Mutating a nanobody against PqqD

The target was coenzyme PQQ synthesis protein D (PqqD) from Demequina.

Target sequence: MPARSGPDAPMGLGADDRVRSVWDDVIERDGQMLVLSGNEVSLLSIVATEIARAAHDGITLEALADHLVEVFGPPQHTDGVDAVREIIDVLMQRGVMVIERPR

Starting nanobody, numbered sequentially along the chain: QVQLVESGGGMVQPGGSLRLSCAASGFTLSSYVLSWVRRAPGKGPEWVSTIEDNWPVRSYAESVEGRFTISRDNAKNTLYLQMNSLKPEDTALYYCAKGLAPILDFQPDYWGQGTQVTVSS

The predicted pose of the binder on its target:
Amino acid sequence: MPARSGPDAPMGLGADDRVRSVWDDVIERDGQMLVLSGNEVSLLSIVATEIARAAHDGITLEALADHLVEVFGPPQHTDGVDAVREIIDVLMQRGVMVIERPR
Amino acid sequence: QVQLVESGGGMVQPGGSLRLSCAASGFTLSSYVLSWVRRAPGKGPEWVSTIEDNWPVRSYAESVEGRFTISRDNAKNTLYLQMNSLKPEDTALYYCAKGLAPILDFQPDYWGQGTQVTVSS
């Protein structure tokens, strides 16, 4: 997809924003999810699988970053919320994750 | 364009070792989730191992855990699979596969021709 440019370009997700995993079907094999959403099948990496699993019932980006640090340790190249946002953006593009409004 | 070229396969006796290489061009390896996948004669593709980027997560199929080690050399832009204690059931065509983080694409165009590993007495 080309880069977005237009009056309605999406704002980046912040630490307090919540996301929730969605799918039509899923199977797990060897610690990775294979996810069906619409006509798209996506094989998630180990880290992305953990994100999708942790977001099953909804989670903030901050809590998710903290969770990944507990499971995998600190990220090597970017801040934890930024690293999670990068992955979430891709998952949303594939229809595997949605933004969830806070209650 | 992205290219991945596998090498290092060959014939080896059971218990032997091989190191597979995957040379990348058109992208920086450390920016992607990378995997080794193998296809034995008459069987479908089997995931072998994955190495991730931001989180230094390495993972292995149960059948190879403890025997195989995935690694990368950023200076050479090359992914490796060190295979030790090889068994006849490891005989397969081995491919490296590039995923867009965090998604692994299984499109044939993102895995090369592969490198053959044959383990026999």

Every structure and outcome below reflects a computed view of the interface, not a laboratory measurement.

1. With the binder's threonine 50 mutated to tyrosine and proline 102 to tryptophan, predicted affinity stayed about where it was. Tyr50 gained contacts with target Gln32, Ser45 and Ile46, while Trp102 traded proline's contacts with target Ser45, Ala48, Ile87, Val90 and Leu91 for Leu43. Gains and losses may have cancelled, and the starting design remained the running best.

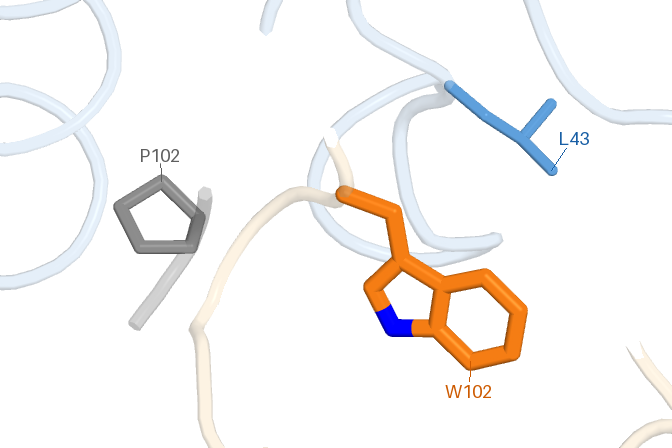
Proline 102 to tryptophan near target Leu43, with the old binder laid onto the new pose, the old side chain gray, the new one orange and target residues blue. Dashes in these pictures mark polar contacts in a single prediction; the discussion ignores those that don't recur across predictions.

2. The variant with serine 31 to asparagine and asparagine 54 to tyrosine was predicted to enhance affinity. Position 31 made no steady contact either way. In CDR2, Tyr54 kept the backbone hydrogen bond to target Gln76, lay against Thr78 and Ala83, and reached Glu86 with a new hydrogen bond, making it the likelier contributor. Both mutations were carried forward.

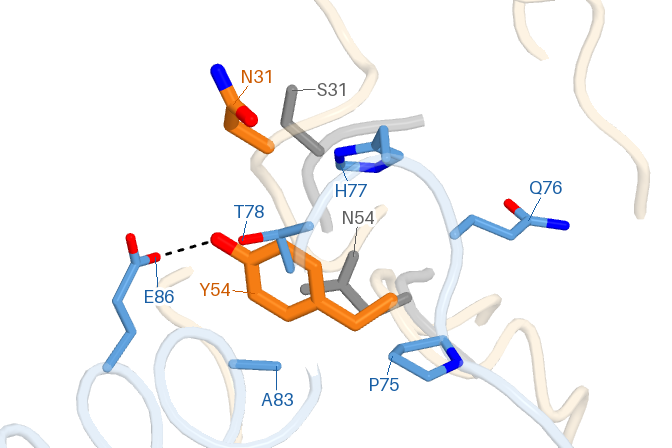
Asparagine 54 to tyrosine and serine 31 to asparagine, with target Gln76, Thr78, Ala83 and Glu86.

3. Carrying glutamate 52 to arginine, the binder was expected to be far weaker than the running best. Glu52 in CDR2 had hydrogen-bonded to target Ser45 and the backbone of Ile46 and Val47, at the start of a helix. Exposed backbone NH groups at such sites suit a carboxylate, which arginine presumably could not replace. The variant had no reliable pose and was dropped.

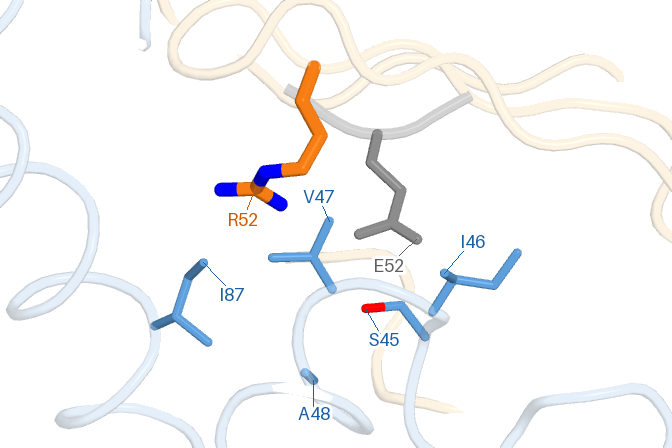
Glutamate 52 to arginine, with target Ser45, Ile46 and Val47.

4. The mutant combining tyrosine 54 to asparagine and tryptophan 55 to serine was classified as greatly reducing predicted affinity. Trp55 in CDR2 had nestled among target Val47, Leu68, Phe72, Pro75, Ala83 and Val84 and hydrogen-bonded to the Gly73 backbone. Losing two neighboring rings probably removed too much packing, though no dependable pose emerged to show it. Neither mutation was kept.

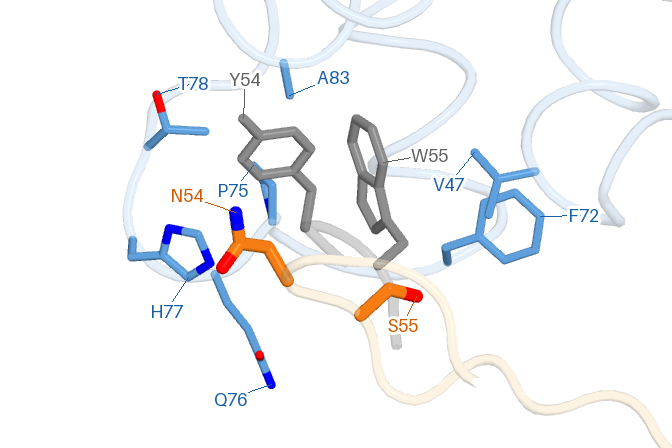
Tryptophan 55 to serine and tyrosine 54 to asparagine, laid onto the earlier design's pose, with target Val47, Phe72, Gln76 and Ala83.

5. With tyrosine 54 to arginine and isoleucine 103 to arginine, predicted affinity fell. Arg54 formed a salt bridge with target Glu86 but left Thr78, while Arg103 in CDR3 lost isoleucine's contacts with target Ser42 and Arg94. The pose shifted, bringing binder Asp53 near the like-charged Glu86 and drawing binder Pro102 off target Val90 and Leu91. These costs apparently outweighed the salt bridge, and the pair was discarded.

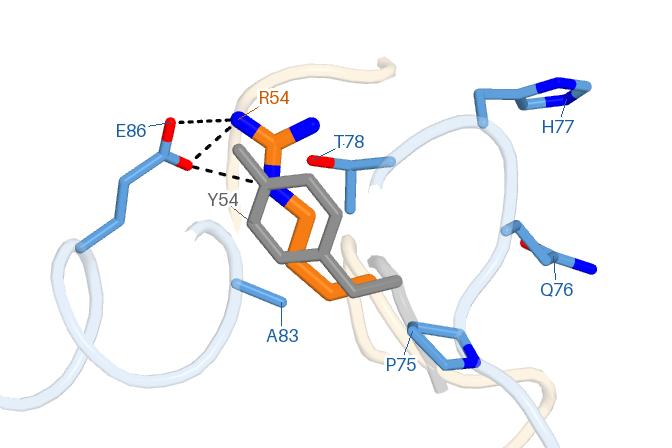
Tyrosine 54 to arginine, with target Gln76, Thr78, Ala83 and Glu86.

6. The variant with tryptophan 55 to serine alone was predicted to lower affinity sharply. It could not be placed reliably on the target and was set aside. Since binder Tyr54 was still present, losing tryptophan was sufficient, probably because a small polar side chain left the hydrophobic pocket around target Val47, Leu68 and Phe72 unfilled.

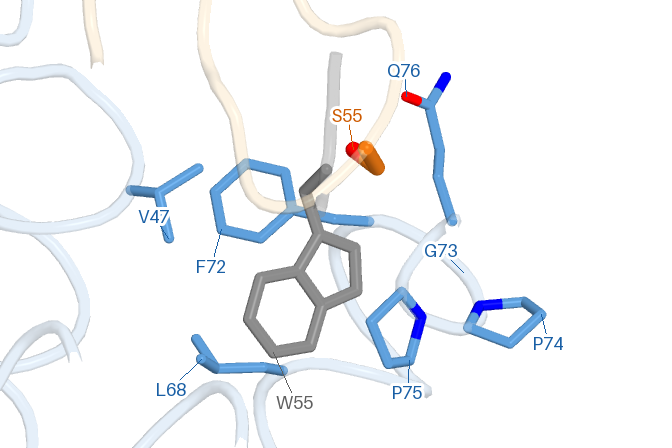
Tryptophan 55 to serine, with target Val47, Leu68, Phe72 and Pro75.

7. Carrying alanine 101 to asparagine, the binder was expected to bind much like the running best. Ala101 in CDR3 had only grazed target Val90, and Asn101 brushed Ile87 and Val90. Such marginal contact seemed to leave little to gain or lose, and alanine stayed.

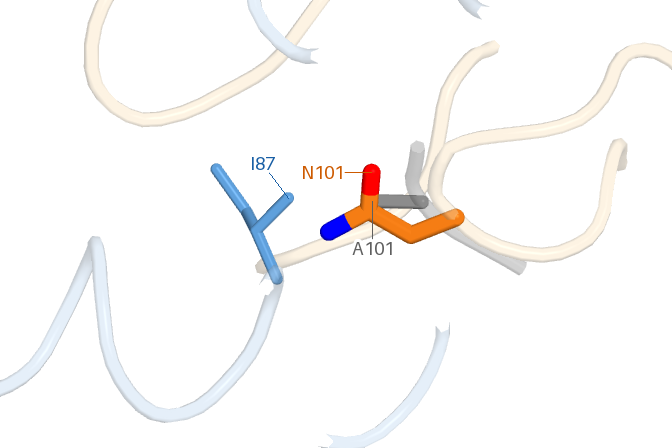
Alanine 101 to asparagine, with target Ile87.

8. The mutant pairing tryptophan 55 to serine with alanine 101 to asparagine was classified as far lower in predicted affinity. It gave no trustworthy pose and was rejected. Trials 6 and 7 had separated these mutations and pointed to the missing ring at position 55 as the cause.

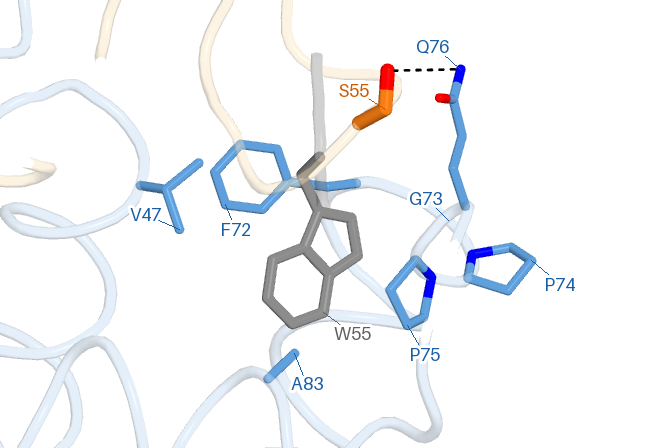
Tryptophan 55 to serine, with target Val47, Phe72, Pro75 and Ala83.

9. With valine 57 to asparagine and leucine 104 to arginine, predicted affinity fell steeply. Val57 in CDR2 had rested on target Ile46, Val47 and Phe72, and Leu104 in CDR3 on target Leu43, with which it also shared a backbone hydrogen bond. Polar replacements plausibly suited these nonpolar surfaces poorly, but the pose was uncertain and their effects could not be separated. The running best stood.

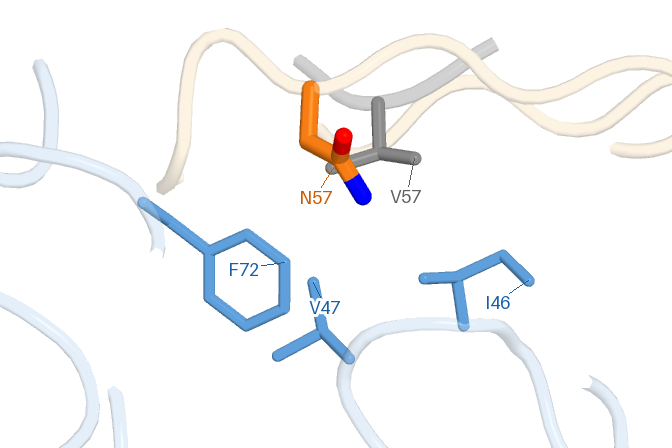
Valine 57 to asparagine, with target Ile46, Val47 and Phe72.

10. The variant with tryptophan 55 to tyrosine and isoleucine 103 to glycine was predicted to enhance affinity. Tyr55 retained most of the pocket contacts, giving up target Val84 and Gly73. Gly103 exchanged side-chain packing for backbone hydrogen bonding with target Ser45. The pose shifted: binder Ala101 and Leu104 settled against target Val90, binder Asp105 paired with the backbone of target Leu43, and binder Tyr54 reached target Ile87 while losing its hydrogen bond to Glu86. Glycine's flexibility may have let CDR3 reseat, though neither mutation was tested alone. Both entered the running best.

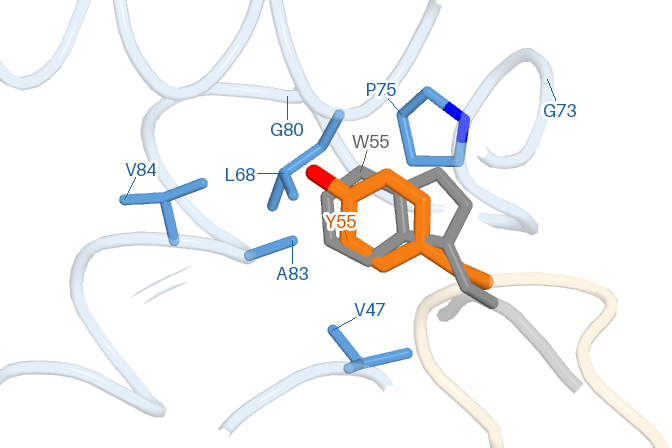
Tryptophan 55 to tyrosine, with target Val47, Leu68, Pro75 and Ala83.

11. Carrying leucine 104 to lysine and aspartate 105 to tyrosine, the binder was expected to be far weaker than the running best. Leu104 had lain against target Val90 and Arg94, whereas lysine found no steady partner. Tyr105 engaged Arg94 but abandoned aspartate's hydrogen bonds to target Gln32 and Leu43. Binder Gly103 also lost its backbone pairing with target Ser45, suggesting that the loop had loosened. Both mutations were dropped.

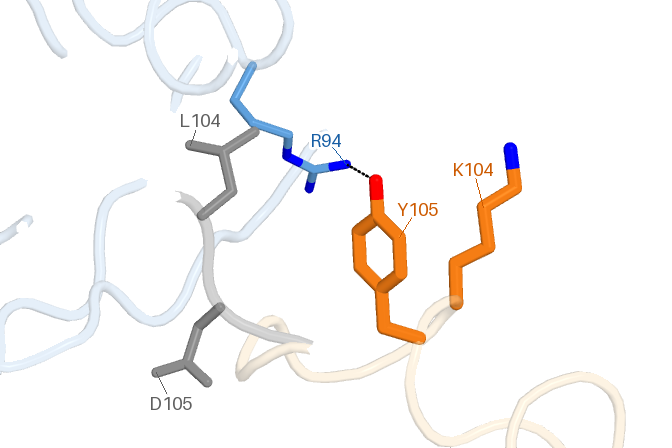
Aspartate 105 to tyrosine and leucine 104 to lysine near target Arg94, with the old binder laid onto the new pose.

12. The mutant with glutamate 52 to valine and glycine 103 to serine was classified as greatly reducing computed affinity. Valine could not reproduce glutamate's hydrogen bonds to target Ser45, Ile46 and Val47, and serine may have crowded the loop's close approach to Ser45. With no credible pose, either explanation remained possible. The running best was unchanged.

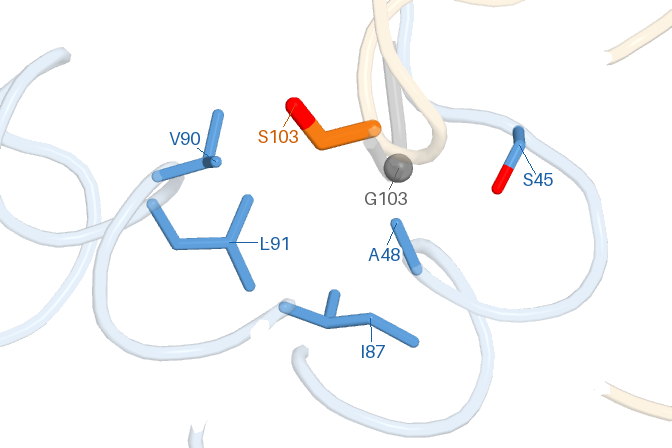
Glycine 103 to serine, with target Ser45, Ala48, Ile87 and Val90.

13. With tyrosine 54 to asparagine and valine 57 to serine, predicted affinity dropped far below that of the running best. Asn54 hydrogen-bonded to target Gln76, His77 and Thr78 but no longer reached Glu86 or Ile87. Ser57 merely skimmed target Ile46, Val47 and Phe72, which valine had covered. The added polar contacts apparently did not repay the lost packing, and neither mutation was retained.

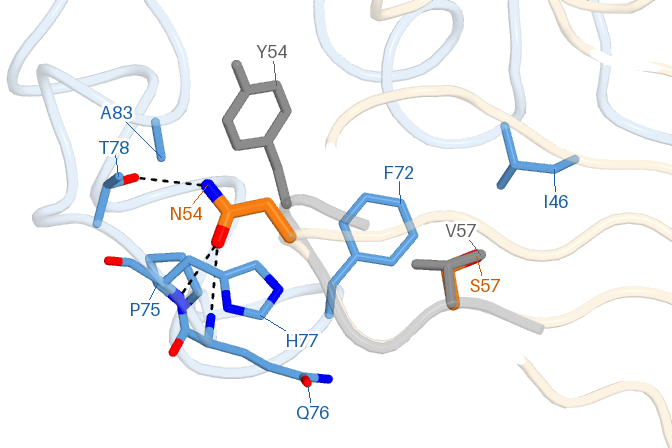
Tyrosine 54 to asparagine and valine 57 to serine, with target Ile46, Phe72, Gln76 and Thr78.

14. The variant with serine 30 to lysine was predicted to enhance affinity. Ser30 in CDR1 had made no lasting contact, whereas Lys30 lay against target His77. Its length probably extended the interface along the target loop already held by CDR2; no salt bridge appeared. This variant became the running best.

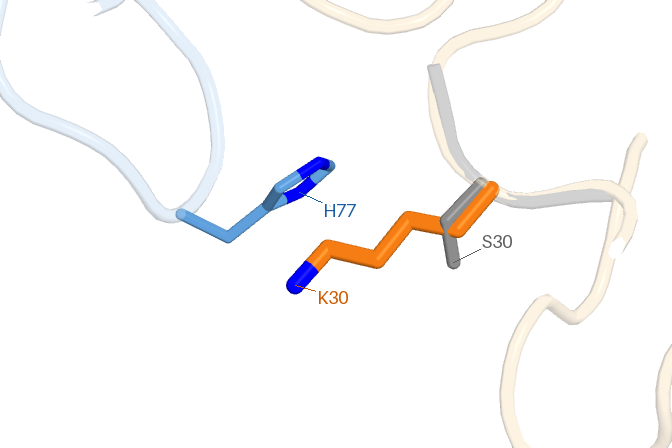
Serine 30 to lysine, with target His77.

15. Carrying valine 33 to asparagine and glutamate 52 to isoleucine, the binder was expected to be much weaker than the running best. Position 33 in CDR1 only brushed target Ser45 in either form. Ile52 still touched target Val47 but lost glutamate's hydrogen bonds, and binder Lys30 and Asp53 lost their contacts with target His77. Given trial 3, position 52 was the likelier cause. The pair was rejected.

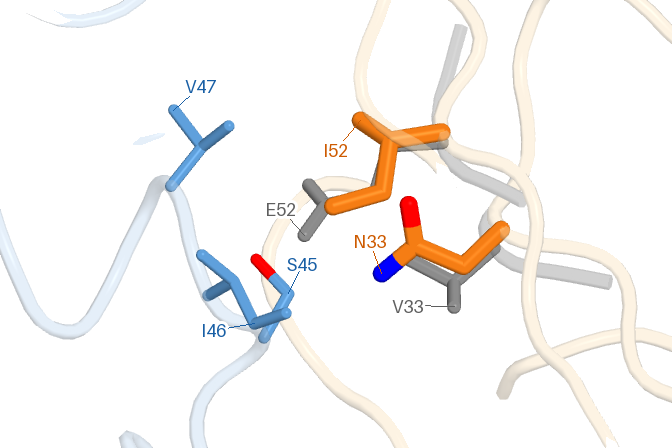
Glutamate 52 to isoleucine and valine 33 to asparagine, with target Ser45, Ile46 and Val47.

16. The mutant with tyrosine 54 to asparagine alone was classified as reducing predicted affinity. Asn54 hydrogen-bonded along target Gln76, His77 and Thr78 but surrendered the ring's packing against Ala83, Glu86 and Ile87. This supported the reading of trial 2 and suggested that tyrosine helped by spanning the target's loop and helix. Tyr54 stayed.

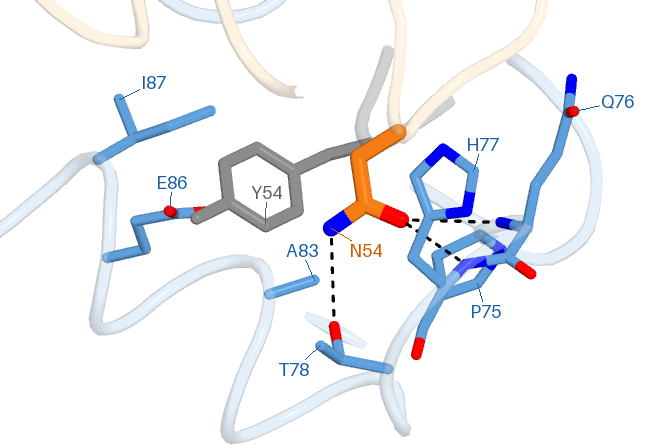
Tyrosine 54 to asparagine, with target Gln76, Thr78, Ala83, Glu86 and Ile87.

The overall best design came from trial 14. It carried serine 30 to lysine, serine 31 to asparagine, asparagine 54 to tyrosine, tryptophan 55 to tyrosine and isoleucine 103 to glycine. It was predicted to bind far better than the starting design, with a confidently modelled interface.

Final sequence: QVQLVESGGGMVQPGGSLRLSCAASGFTLKNYVLSWVRRAPGKGPEWVSTIEDYYPVRSYAESVEGRFTISRDNAKNTLYLQMNSLKPEDTALYYCAKGLAPGLDFQPDYWGQGTQVTVSS

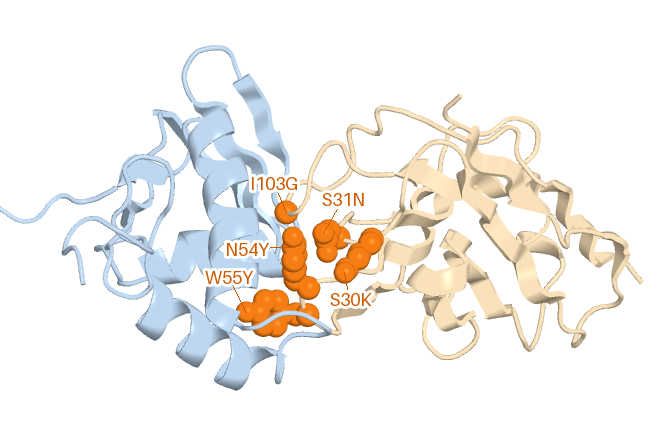
The whole final complex, with the target pale blue, the binder pale orange and side chains that differ from the start as orange spheres.

Against PqqD, the predictions favored an interface anchored by CDR2. Binder position 52 called for glutamate to accept hydrogen bonds from target Ser45, Ile46 and Val47. Position 55 needed an aromatic ring, tyrosine or tryptophan, in the pocket lined by target Val47, Leu68, Phe72, Pro75 and Ala83. Tyrosine was preferred at 54, reaching toward target Glu86 and Ile87, and nonpolar valine appeared to suit 57, although it was only changed alongside other residues.

In CDR3, the favored arrangement, also inferred from paired mutations, placed binder Gly103 against target Ser45, binder Leu104 on target Val90 and Arg94, and binder Asp105 beside target Gln32 and Leu43. In CDR1, Lys30 added a contact with target His77. The predictions argued against replacing binder Glu52, shrinking positions 54, 55 or 57 to small polar residues, and putting positive charges at 54, 103 or 104. Extra hydrogen bonds or a salt bridge at position 54 did not appear to compensate for lost packing.